# Substitutions in a minibinder against TonB

The target is the energy transducer TonB from Bacteroidales.

Target sequence: MQQYLLTSSGRIIITMILALLATGAQAQFRRVITYQTVVGGNRIVDKEAFTFDSVDEEPHFPGGDGAMMKFINRERRYPAEAFDAGVQGRVLCSFIVNSDGSISNAEVLRGVEDSLNREALRIIGRMPRWVAGKIGESKVPVYCILAIPFRL

Starting binder sequence: SVKAIKEKMEKLNEEELKKFLERQFKKAYLYYLLAKENGIKISDELKKALKEADKASDEVFFADDKDQKKALDKSREKILKFLEVKDKQ

Predicted structure:
Amino acid sequence: MQQYLLTSSGRIIITMILALLATGAQAQFRRVITYQTVVGGNRIVDKEAFTFDSVDEEPHFPGGDGAMMKFINRERRYPAEAFDAGVQGRVLCSFIVNSDGSISNAEVLRGVEDSLNREALRIIGRMPRWVAGKIGESKVPVYCILAIPFRL
Amino acid sequence: SVKAIKEKMEKLNEEELKKFLERQFKKAYLYYLLAKENGIKISDELKKALKEADKASDEVFFADDKDQKKALDKSREKILKFLEVKDKQ
């Protein structure tokens, strides 16, 4: 069973990637995504962030991916209800890495269950400032996607 | 480009391939979201493929190390064969 699923995953992933590339979606879209933020305490405004694949330097956790995984492993507190029920998975999250490296607008794109989703957002909220993304020499806000793993 | 992707994948070790495939999944998810935001219709087949890729990415992640290596090697082989076909089209 597990071998069949793992074999299938490679085929499905590449089919999706090539279908999207074949549609020309990358060339036709603005390289930004819109998000909302609060200014002046009460005013909601629309802002734009560059997509993570459209900048010259992508934002990253200080120390790189290895350091990020160590941080996640240290910070993660497996919710008792999910642990007792044997629930595991990866919570797919998005957030903005601002030009000053701060993280904002964290949300769940594809969850597993409520308790894991809340824990994933808590972990992201505990992260230090990231190294900001750049276009040329300019630091820019960047829309990022990160999967937070929960393995028993 | 297909040729560039094919050449990249032939050279990747296990960890590099895992990171490369995860990045391609994130890009696919991003472009799915951008298509929706811009009102571009996405076929039901592509939506299904994204769901299956999402599930399959989790399954690769949760496999034992030995099973992960096998799955990644088979994925590389299948992807390279698929890219070879698309390259001739």

All structures and binding changes here come from a prediction model and its scoring of the interface, not from experiments.

## E37→M

The first variant, E37→M in the binder's second helix, scores about level with the starting design. The glutamate hydrogen-bonds to target T34, whereas methionine lies against target I33 and T34. Exchanging a polar contact for nonpolar packing appears to be an even trade, and the starting design remains the incumbent.

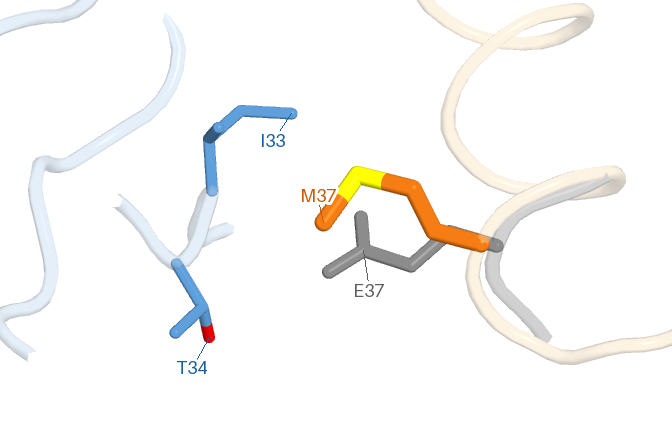
E37→M beside target I33 and T34, with the old side chain in gray, the new one in orange and target residues in blue. Each close-up shows one of several predicted models, with close polar atoms joined by dashes; the text goes by what most predictions agree on, which may be fewer bonds.

## D67→S

D67→S, in helix 4, leaves the score essentially unchanged and is not kept. The aspartate only grazes target Q2 and L6, and serine makes no lasting contact, so there is probably little here to lose.

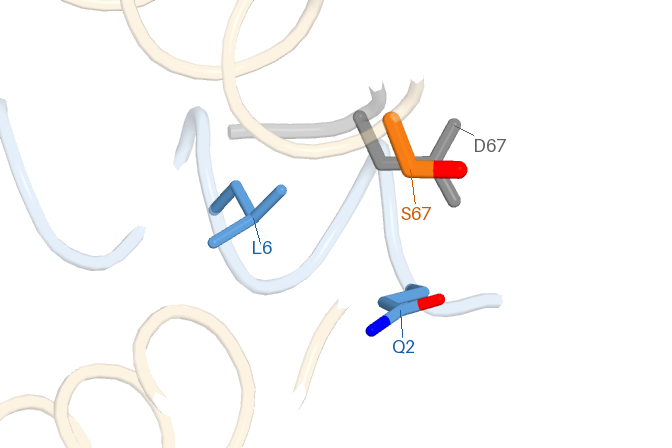
D67→S with target Q2 and L6.

## Y29→V and F61→Y

A variant pairing Y29→V in helix 2 with F61→Y in helix 3 is superior by the score and becomes the incumbent. Binder Y29 rests on target L92 and L109. The smaller valine keeps L92 and exchanges L109 for target I145, a nonpolar side chain among nonpolar partners.

At binder position 61, tyrosine preserves the packing against target R90 and P149 and the backbone hydrogen bond to target R151, though it no longer packs against R151. The binder also shifts, bringing its L30 onto target I33 and its L34 onto target T51. Helix 2 may sit better with less bulk, but neither substitution can be credited alone. Both carry forward.

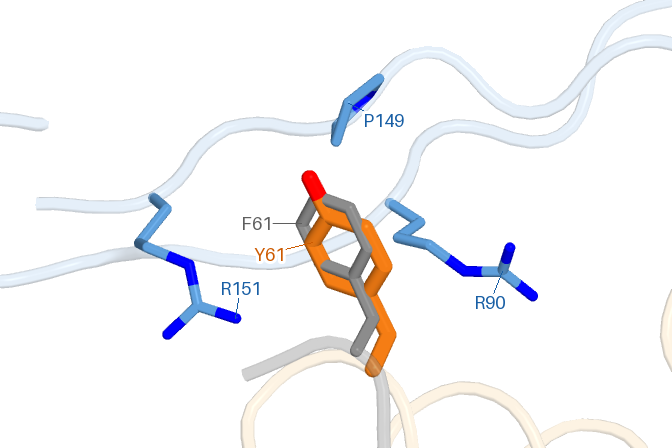
F61→Y with target R90, P149 and R151.

## D54→L

With D54→L in helix 3, the design scores on a par with the incumbent, which stays. The aspartate lies against target R110 and forms a salt bridge with it. Leucine, in a shifted pose, merely brushes target L92 and R110. The salt bridge seems dispensable in this setting, despite its well-matched charges.

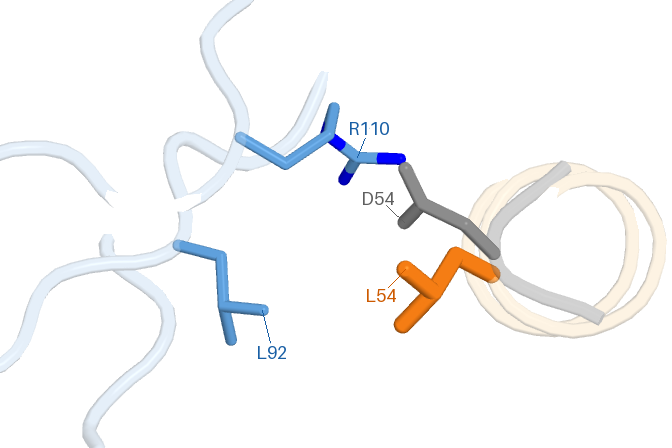
D54→L with target L92 and R110.

## K11→S

K11→S in helix 1 makes no appreciable difference to the score and is dropped. Neither lysine nor serine holds a contact with the target, which likely explains the indifference.

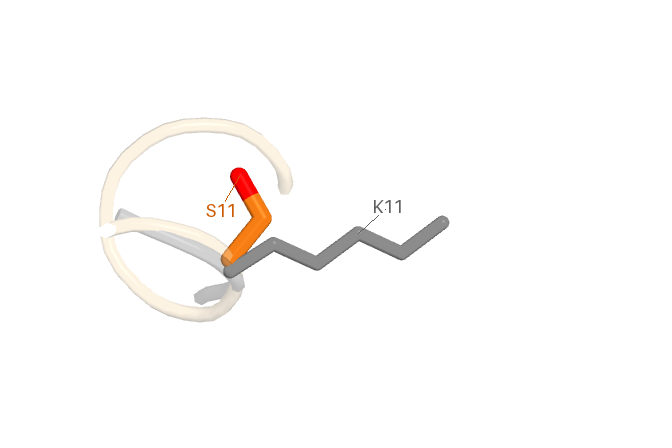
K11→S, with no target residue near enough to draw.

## L34→I and Y61→L

Combining L34→I with Y61→L gives a variant that scores below the incumbent. Binder L34 nestles against target F29, I33 and T51, while isoleucine only skims T51. Leucine at binder position 61 retains the packing with target R90 and P149 and the backbone hydrogen bond to R151.

As the pose adjusts, three more helix 2 contacts disappear: binder L30 with target I33, binder L33 with target Y143, and the hydrogen bond from binder E37 to the backbone of target T34. Binder Y31 picks up target R31. Isoleucine branches close to the backbone and may fit this helix poorly, but losing the ring at 61 could also contribute. Neither substitution is kept.

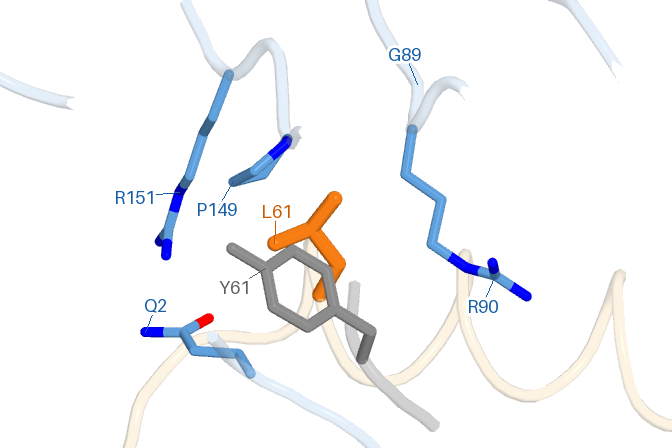
Y61→L with target Q2, G89, R90, P149 and R151.

## Q24→A and A53→F

Q24→A in helix 2 and A53→F in helix 3 together roughly tie with the incumbent. Binder residue 24 touches target I17 as either glutamine or alanine. At binder position 53, phenylalanine keeps alanine's contact with target I13 and extends to M16, while a shift brings binder K27 against target D53. The added packing yields no clear predicted benefit, and the pair is set aside.

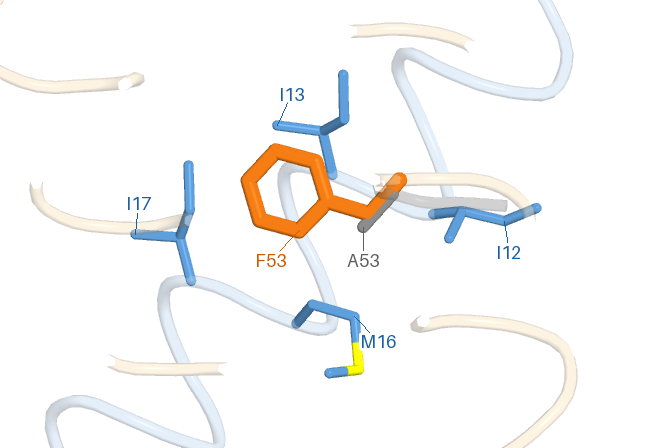
A53→F with target I12, I13, M16 and I17.

## A53→V and S75→N

The variant carrying A53→V and S75→N is inferior by the score and is discarded. Valine meets target I13 just as alanine does, and binder position 75, in helix 4, has no stable target contact before or after. The binder moves and even adds contacts, placing its V2, F82 and L83 against target L18, R11 and I14, respectively. The contacts do not explain the decline.

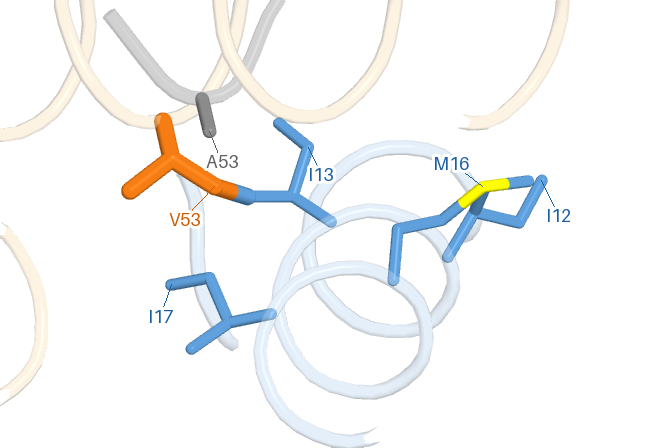
A53→V with target I12, I13, M16 and I17.

## L33→Y and Y61→L

L33→Y together with Y61→L scores far below the incumbent. Binder L33, in helix 2, sits against target L109 and Y143. Tyrosine keeps L109 and hydrogen-bonds to its backbone, but gives up Y143. Binder L61 again preserves the contacts with target R90, P149 and R151.

The pose shifts, separating binder L30 from target I33 and binder L34 from target T51, and breaking the bond from binder E37 to the backbone of target T34. The bulkier residue at 33 may displace helix 2. However, both variants containing Y61→L fall behind, so the missing ring is also a suspect. Neither substitution is tested alone, and neither carries forward.

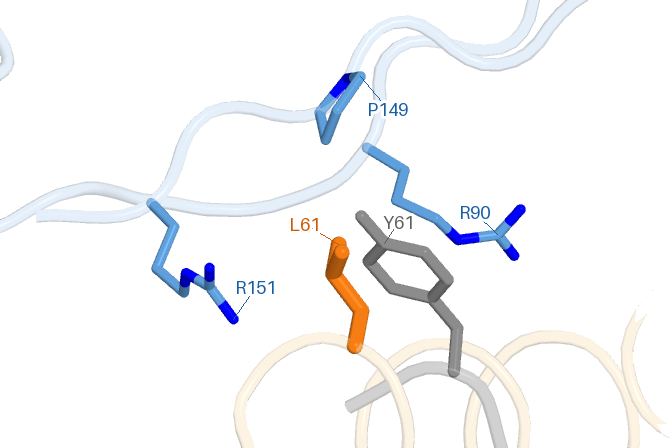
Y61→L with target R90, P149 and R151.

## F25→A and D54→L

F25→A in helix 2, combined with D54→L, scores much like the incumbent and is not retained. Binder F25 leans on target L92, whereas alanine, in a shifted pose, touches target M16. Binder L54 forfeits the salt bridge to target R110 but now covers target L92. One hydrophobic side chain may be standing in for another on the same patch.

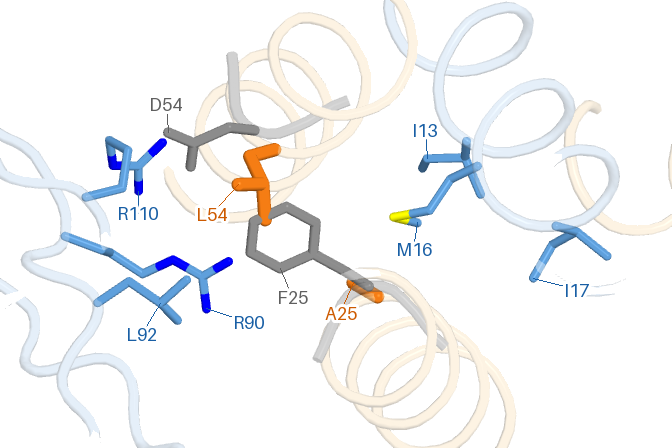
D54→L and F25→A with target I13, M16, I17, R90, L92 and R110.

## E45→G

E45→G in helix 3 is neutral by the score, so the incumbent stands. Neither residue engages the target steadily, although the binder shifts and its A71 meets target L6. Glycine tends to destabilize helices, but no such cost is evident in this prediction.

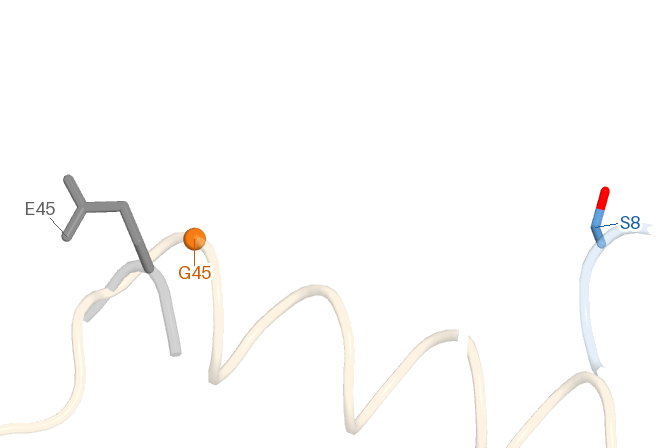
E45→G with target S8.

## L33→I and A63→K

The pair L33→I and A63→K scores about even with the incumbent and is left behind. Isoleucine holds on to target L109 but loses Y143. Binder position 63, in a loop, hardly reaches target R151 with either side chain. The pose moves, and binder E37 loses its hydrogen bond to target T34. This suggests that losing the target Y143 and T34 contacts is not enough to explain the earlier declines.

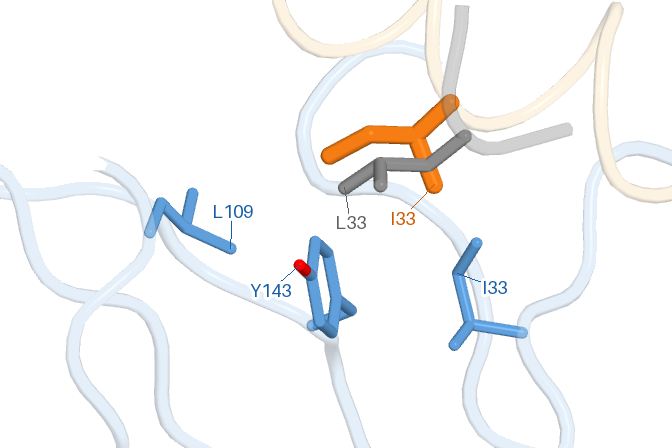
L33→I with target I33, L109 and Y143.

## L34→E

L34→E, in helix 2, scores far above the incumbent and replaces it. Leucine packs against target F29, I33 and T51. Glutamate instead forms a salt bridge with target R31 and rests against target I12, and the binder adopts a different pose.

Glutamate plausibly suits this site because its methylene groups can touch a nonpolar neighbor while its carboxylate pairs with arginine. Neither leucine nor isoleucine offers that charge. The gain belongs to this single substitution, though it may reflect the rearranged interface as much as the salt bridge itself. E34 carries forward with V29 and Y61.

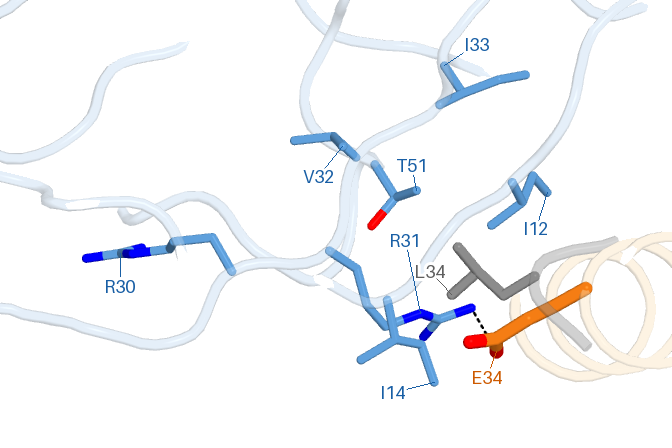
L34→E with target I12, I14, R31, I33 and T51 among the surrounding residues.

## L33→F

L33→F scores level with the new incumbent and is not adopted. In the new pose, binder L33 touches target L6, S8 and L109. Phenylalanine retains only L109, and binder L30 loses its contact with target R31. Every residue tried at binder position 33 reaches target L109, while the other contacts appear more negotiable.

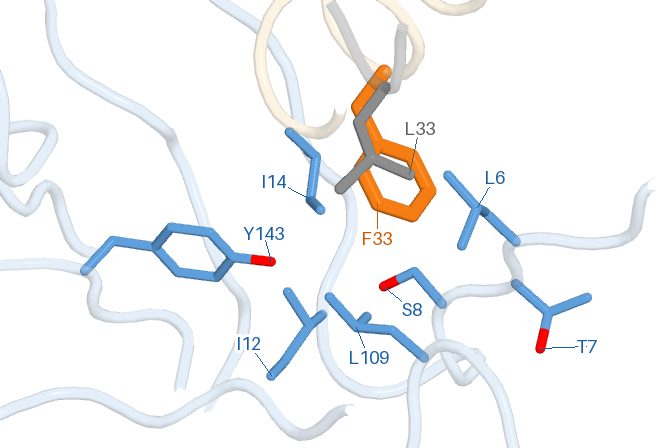
L33→F with nearby target residues, including L6, S8, L109 and Y143.

## K47→A

The score hardly moves with K47→A in helix 3, and the lysine stays. A glancing contact with target Q3 gives way to an equally faint one with target Y4. Elsewhere, binder Y32 gains a hydrogen bond to the backbone of target Y4. Binder E37 takes over from E34 in packing against target I12, and binder N38 loses its hydrogen bond to that residue's backbone. These exchanges seem to balance out.

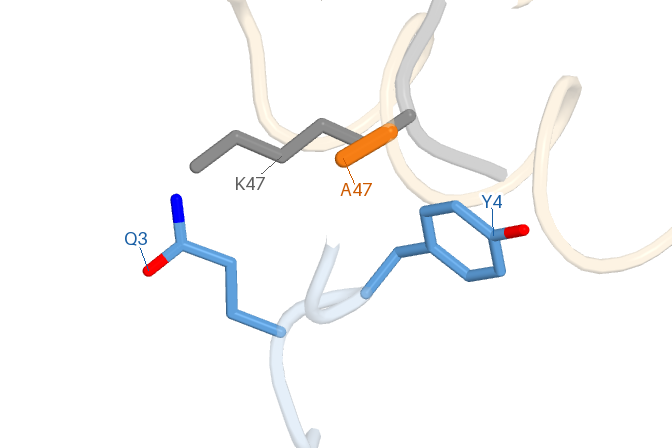
K47→A with target Q3 and Y4.

## K51→R and F62→L

K51→R and F62→L, both in helix 3, give a score comparable to the incumbent's and are not kept. Arginine lies against target Y4 as lysine does. Binder F62 spans target Q88, G89, R90, F150 and R151, with a backbone hydrogen bond to R151, while leucine keeps only the packing against R151.

Binder V29 gains target L6, but binder K27 loses target D53 and binder Y61 loses target P149. The contacts do not explain why so much can go at no clear cost. A residue with many neighbors is not necessarily essential.

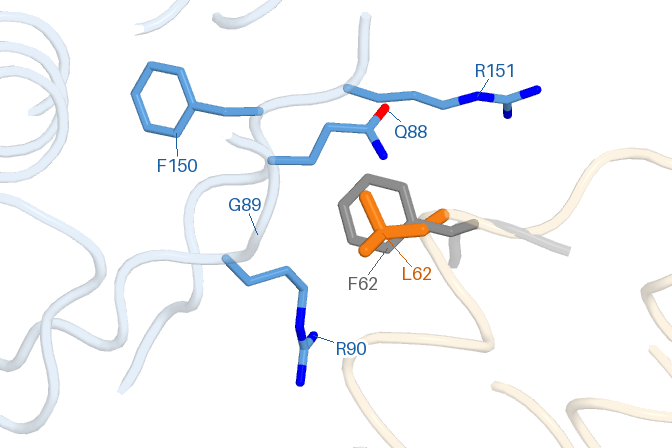
F62→L with target Q88, G89, R90, F150 and R151.

## R23→Q

R23→Q in helix 2 scores about the same as the incumbent, which keeps its place. The arginine forms a salt bridge with target E58. Glutamine hydrogen-bonds to the same residue and adds packing against target F52, which may make up for the lost charge pair.

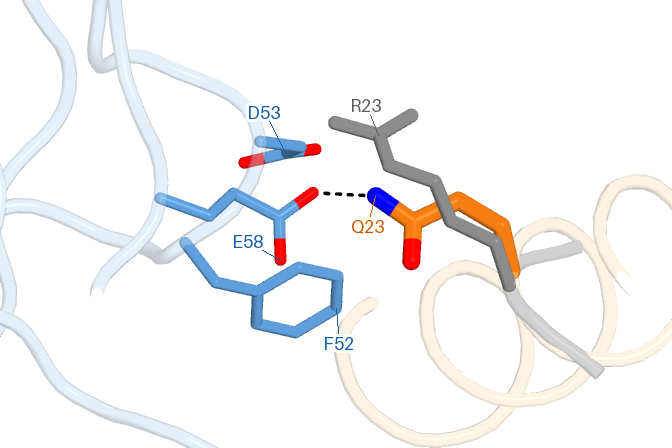
R23→Q with target F52, D53 and E58.

## The final design

The best design overall carries Y29→V, L34→E and F61→Y. It is far superior to the start by the score, and its interface is predicted with confidence.

Final binder sequence: SVKAIKEKMEKLNEEELKKFLERQFKKAVLYYLEAKENGIKISDELKKALKEADKASDEVYFADDKDQKKALDKSREKILKFLEVKDKQ

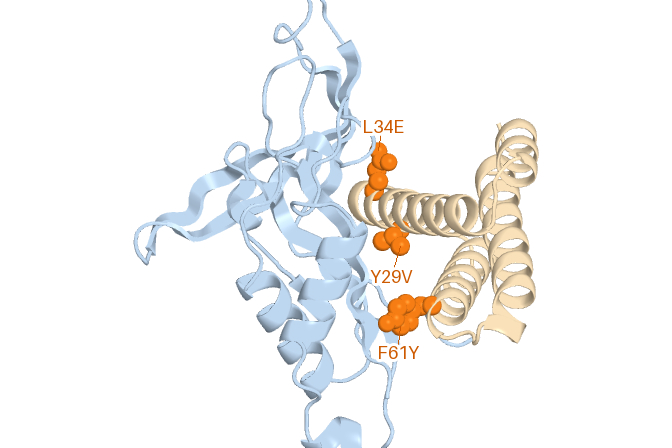
The final complex, with the target in pale blue, the binder in pale orange and the side chains that differ from the start as orange spheres.

## What TonB wants from a binder

The predictions favor an interface carried by binder helices 2 and 3. The clearest preference is for glutamate at binder position 34, within reach of target R31 and I12. Beside it, binder F25, V29, L30 and L33 form a hydrophobic face over target residues including F52, L92, L109, Y143 and I145, while binder K26 hydrogen-bonds to the backbone of target I145. A small nonpolar residue at 29 and tyrosine at 61 are favored as a pair.

On helix 3, binder Y61 and F62 lay their rings against target R90 and the stretch from P149 to R151, although leucine is tolerated at 62 alongside K51→R. The binder's acidic E22, D54 and D58 complement target R90 and R110. Of these, D54 is replaceable and the others are untested.

The combinations to avoid, all assessed before L34→E changes the pose, are Y61→L with L34→I, A53→V with S75→N, and above all Y61→L with L33→Y. Substitutions at binder positions with little or no target contact, such as 11, 45, 47 and 67, bring no predicted gain in binding.